Binder variants against a DUF5615 domain-containing protein

The binder covers the C-terminal region of a DUF5615 domain-containing protein from Halobacteriales, a surface where acidic side chains border a hydrophobic patch. All structures and changes in binding described here come from a prediction model, not from laboratory measurement.

Target sequence: MRVLTDEHVSPVVANTLQSEGIDAVTLYDTPISGKDDPAVLEFANEHEAMILTNDLDFITQQFVDDADHWGILFYEDQRTSRSDIVRSVHNALSILRPEDTRNEIIHIPDGWL

Starting 63-residue minibinder: MVFKMRRLYNWASKNKLYLLKKIQDHLKFLLSNFMRDPTEKSFKWYLPPMQLMVRIAKRRKAQ

The binder's second helix meets target Ser94, Ile95, Gly111 and Trp112, while its third reaches from target Asp110 across Trp112 to Asp100 and Glu104. Each candidate is made from the best design so far, called the template, and compared with it.

1. With P48Y and R55T, predicted affinity for the target is maintained. In the third helix, Tyr48 reaches target His107, where proline has no steady contact, while Thr55 gives up the arginine's salt bridge to target Glu104. Gain and loss may cancel, and the template is unchanged.

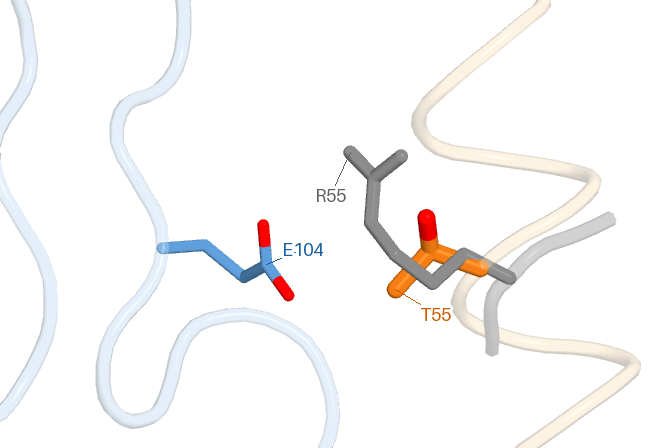
R55T beside target Glu104, with the old side chain gray, the new one orange and target residues blue. Only one of the repeated predictions is pictured each time, with dashes for its possible hydrogen bonds; a bond that most other predictions lack is treated as absent in the text.

2. The binder with L30D and I56V is expected to bind far less avidly than the template. Leu30 in the second helix normally rests on target Gly111, and Ile56 in the third on target Asp100. The candidate cannot be placed reliably, so neither replacement can be singled out.

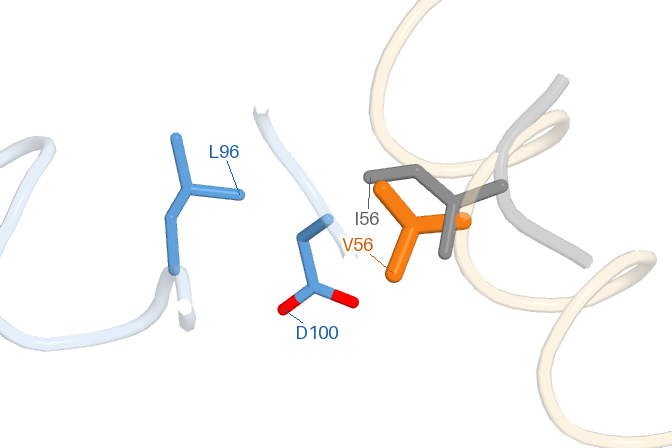
I56V with target Leu96 and Asp100.

3. For W45I, the model expects binding to rise. In the third helix, tryptophan lies against target Pro109 and Asp110, whereas isoleucine keeps only Asp110, and binder Leu52 now reaches target Leu96. The smaller side chain may let the helix settle more favorably. This candidate becomes the template.

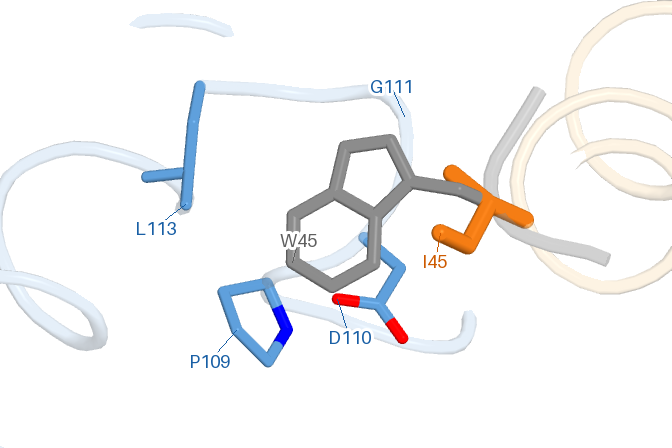
W45I with target Pro109, Asp110, Gly111 and Leu113.

4. For the L52K variant, predicted affinity falls sharply. Leu52, in the third helix, nestles among target Leu96, Glu104, Ile106 and Trp112. Lysine only grazes this site, and the salt bridge from binder Arg55 to target Glu104 disappears. A charged group is probably ill suited to such a largely hydrophobic pocket.

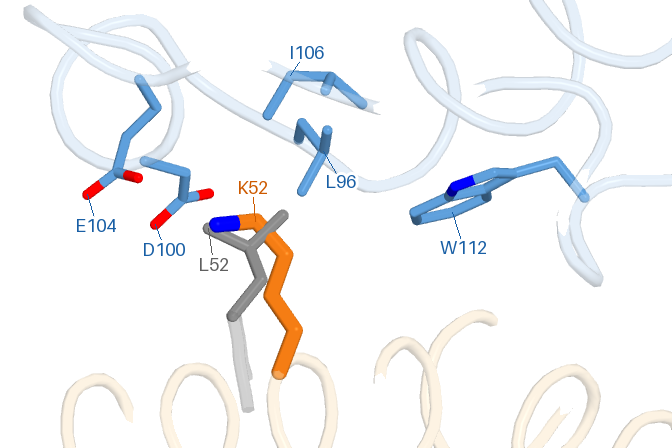
L52K with target Leu96, Asp100, Glu104, Ile106 and Trp112.

5. With L30A and I45E, the modelled interface binds worse. Ala30 loses the leucine's contact with target Gly111. Glu45 gains a backbone hydrogen bond to that glycine but brings negative charge close to target Asp110. Lost packing, repulsion or both could be responsible.

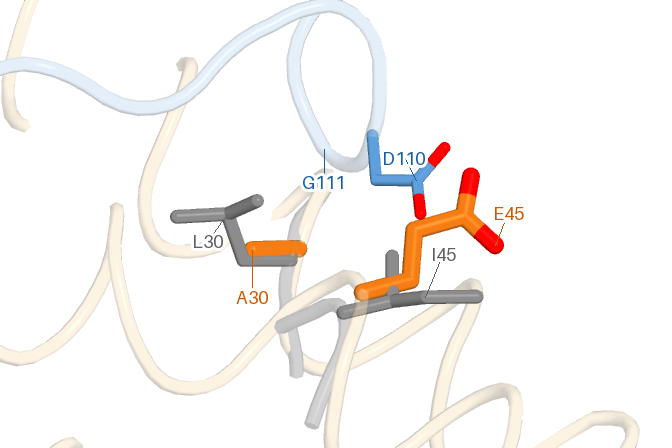
I45E and L30A with target Asp110 and Gly111.

6. With L30H, predicted affinity is greatly worsened. Histidine still touches target Gly111, but binder His26 loses its hydrogen bond to that residue's backbone, while the backbone of binder Ile45 gains one. The polar ring may disturb how the second helix sits against this target loop.

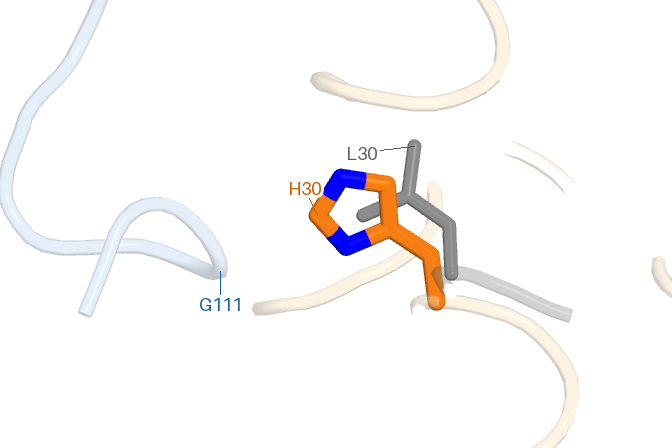
L30H with target Gly111.

7. The binder with F29Y is expected to bind about as avidly as the template. Phe29, in the second helix, only brushes target Gly111 and Leu113. Tyrosine adds a hydrogen bond to the Leu113 backbone, perhaps too peripheral to matter, and is not retained.

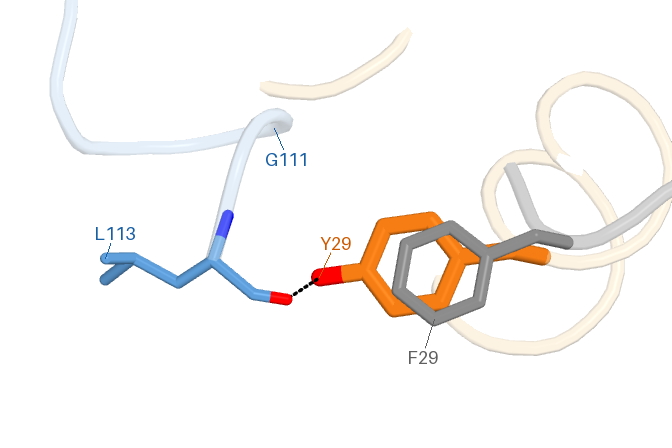
F29Y with target Gly111 and Leu113.

8. For L20F with F29L, the model expects binding to hold. At binder loop position 20, phenylalanine leans on target Arg97 as leucine does, while Leu29 loses only marginal contacts. The interface changes little, and neither replacement is kept.

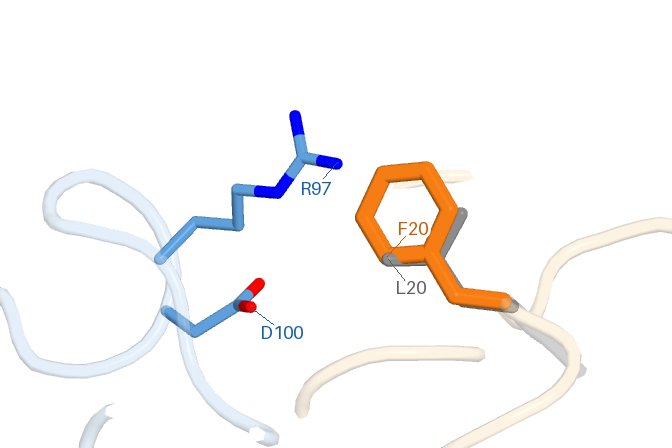
L20F with target Arg97 and Asp100.

9. For the K22I variant, computed affinity falls far below the template's. Lys22, in the second helix, donates a hydrogen bond to the backbone of target Ser94, which an isoleucine side chain cannot do. That loss may contribute, but the model finds no dependable arrangement of the complex to inspect.

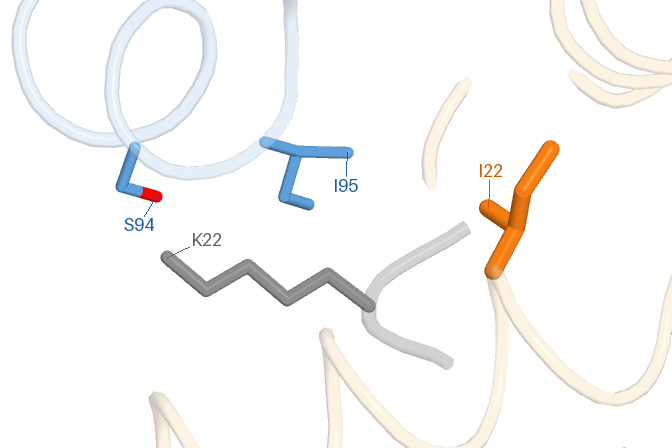
K22I with target Ser94 and Ile95.

10. With I23M and L52W, the interface is predicted to bind far worse. Met23, in the second helix, makes firmer contact with target Ile95 than isoleucine does. Trp52 trades target Ile106 for Asp100, and binder Met53 and Arg59 lose contacts with target Trp112 and the Asp100 backbone, respectively. The indole may be too bulky for the pocket, although its effect is not isolated.

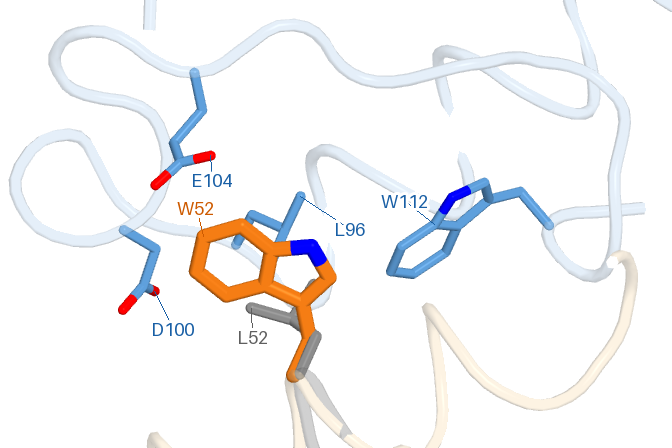
L52W with target Leu96, Asp100, Glu104 and Trp112, the old binder laid onto the new pose.

11. With I23Y and P49A, predicted affinity is maintained. Tyr23, like isoleucine, only skims target Ile95. In the third helix, Ala49 preserves the proline's contact with target Trp112, though binder Met53 loses its own. Either small residue seems acceptable at position 49, and the template stands.

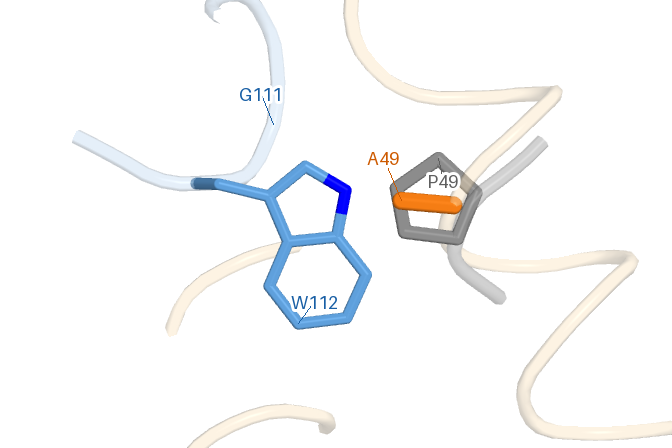
P49A with target Gly111 and Trp112.

12. The binder with I45N and L52K is predicted to bind far less avidly than the template. Nonpolar side chains facing target Asp110 and the Trp112 pocket both become polar, and the new contacts cannot be modelled with confidence. L52K is very damaging alone, so the effect of I45N remains unknown.

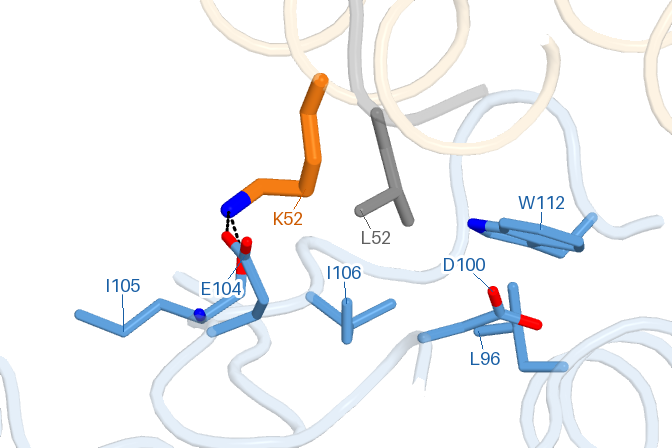
L52K with target residues including Leu96, Glu104, Ile106 and Trp112.

13. For I23D with R59S, the model expects binding to fall steeply. Arg59, in the third helix, normally forms a salt bridge with target Glu104 and a hydrogen bond to the Asp100 backbone. Serine is probably too short for either, and binder Asp23 could repel target Asp100, but there is no trustworthy pose to test these ideas.

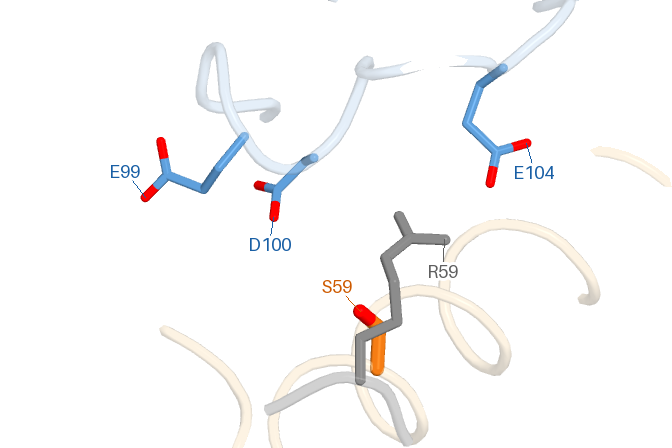
R59S with target Glu99, Asp100 and Glu104.

14. For the H26W variant, predicted affinity falls. His26, in the second helix, lies against target Ile95 and Trp112 and hydrogen-bonds to the Gly111 backbone. Tryptophan keeps the packing and adds target Asn91 but loses the bond, suggesting that polar fit matters more here than size.

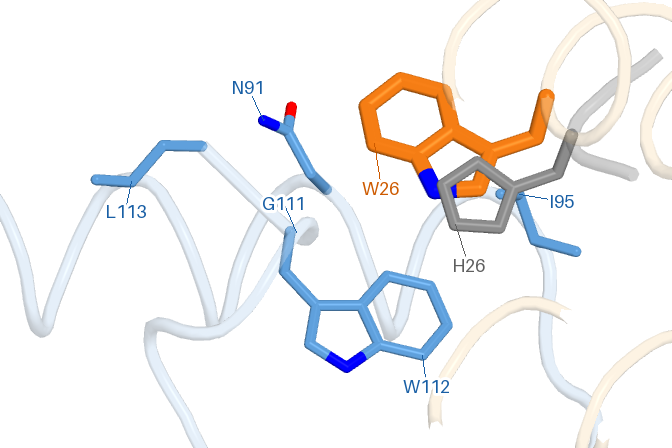
H26W with target Asn91, Ile95, Gly111, Trp112 and Leu113.

15. With K22F, the modelled interface binds worse. Phenylalanine rests on target Ile95 and gives up the lysine's hydrogen bond to target Ser94. Nonpolar contact apparently does not make up for a flexible, charged donor.

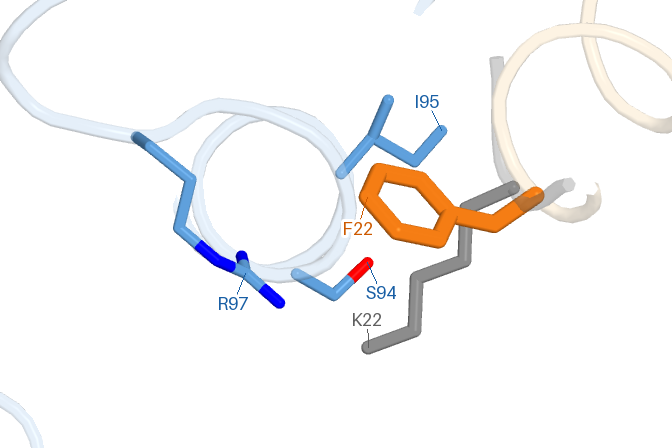
K22F with target Ser94, Ile95 and Arg97.

16. With R59N, predicted affinity is worsened. Asparagine makes no lasting contact, forfeiting both the salt bridge to target Glu104 and the bond to the Asp100 backbone. This acidic stretch appears to favor arginine's reach and positive charge.

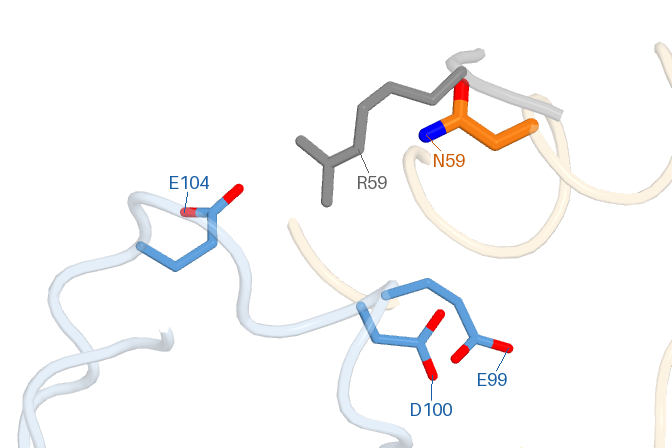
R59N with target Glu99, Asp100 and Glu104.

17. The binder with K22H is expected to bind less avidly than the template. Histidine also exchanges the bond to target Ser94 for contact with Ile95. Meanwhile, target Gly111 loses its hydrogen bond with binder His26 and gains one with the Ile45 backbone. Polarity without lysine's length and charge seems insufficient.

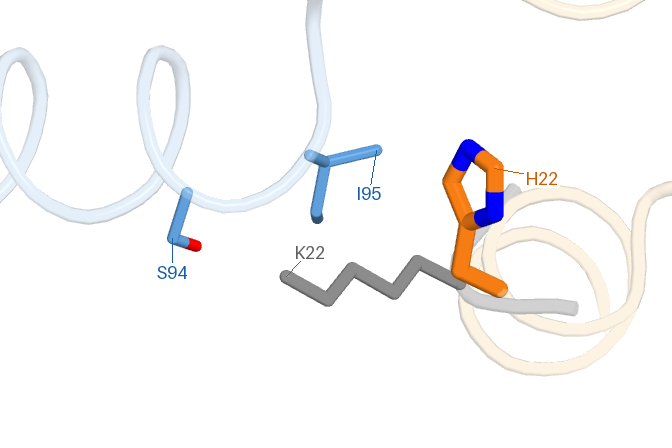
K22H with target Ser94 and Ile95.

18. For L20T with L27V, the model expects binding to rise greatly. Leu20 lies against target Arg97, whereas threonine only brushes Arg97 and Ile95. Position 27, in the second helix, has no steady target contact before or after, and binder Leu52 loses target Leu96. These contacts do not explain the gain, and neither replacement can be credited alone. Both enter the template.

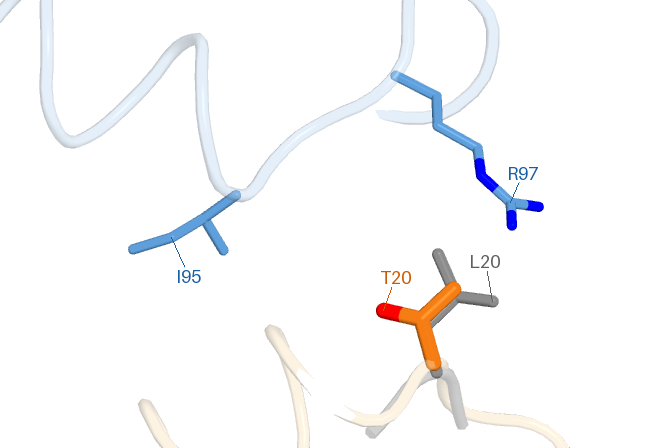
L20T with target Ile95 and Arg97.

19. For the I23Q variant, predicted affinity rises. Isoleucine scarcely reaches target Ile95 and Asp100, but glutamine rests against Ile95 and hydrogen-bonds to its backbone and to Asp100. Binder Leu52 regains target Leu96, while binder Lys22 loses target Ser94 and Ile95, and binder Leu30 loses target Gly111. The neutral amide's bonds plausibly outweigh these losses, and the replacement is kept.

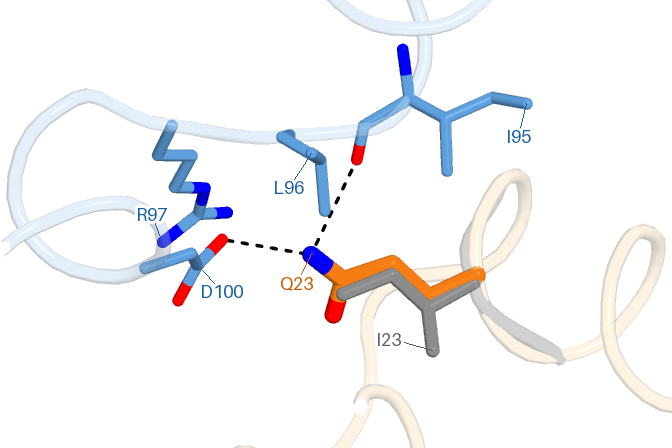
I23Q with target Ile95, Leu96, Arg97 and Asp100.

The best design is candidate 19, which carries L20T, I23Q, L27V and W45I. Its interface is modelled with confidence, and its predicted binding is far better than that of the starting design.

Final sequence: MVFKMRRLYNWASKNKLYLTKKQQDHVKFLLSNFMRDPTEKSFKIYLPPMQLMVRIAKRRKAQ

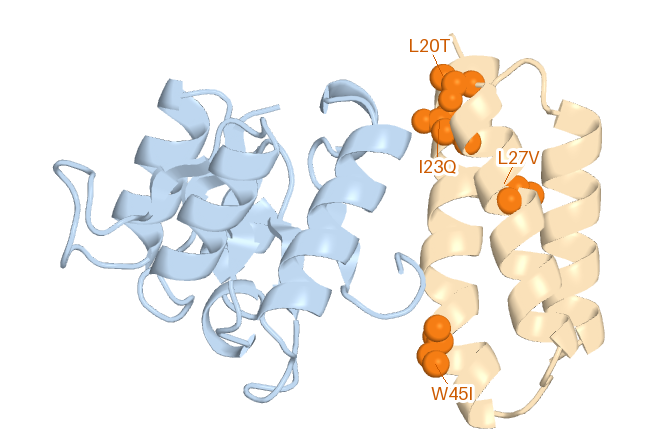
The final complex, with the target pale blue, the binder pale orange and side chains that differ from the start as orange spheres.

Against this target, the predictions favor a medium-sized hydrophobic anchor surrounded by well-placed polar groups. On the binder's third helix, Leu52 fills the pocket formed by target Leu96, Glu104, Ile106 and Trp112, Arg59 supplies a long, positive side chain for target Glu104, and isoleucine is preferred to tryptophan at position 45. On the second helix, Gln23 and His26 combine packing with hydrogen bonds to the target backbone. Thr20 and Val27 are favored as a pair, for reasons the contacts leave open. Lys22 and Leu30 fare better than every alternative tried, although neither keeps its target contacts in the final model, while position 29 is tolerant.

The predictions argue against lysine at binder position 52, tryptophan at 26, histidine at 30 and a short side chain at 59. Bulk at 52 and acidic residues at 23, 30 or 45 also look unfavorable, though that evidence comes only from paired replacements.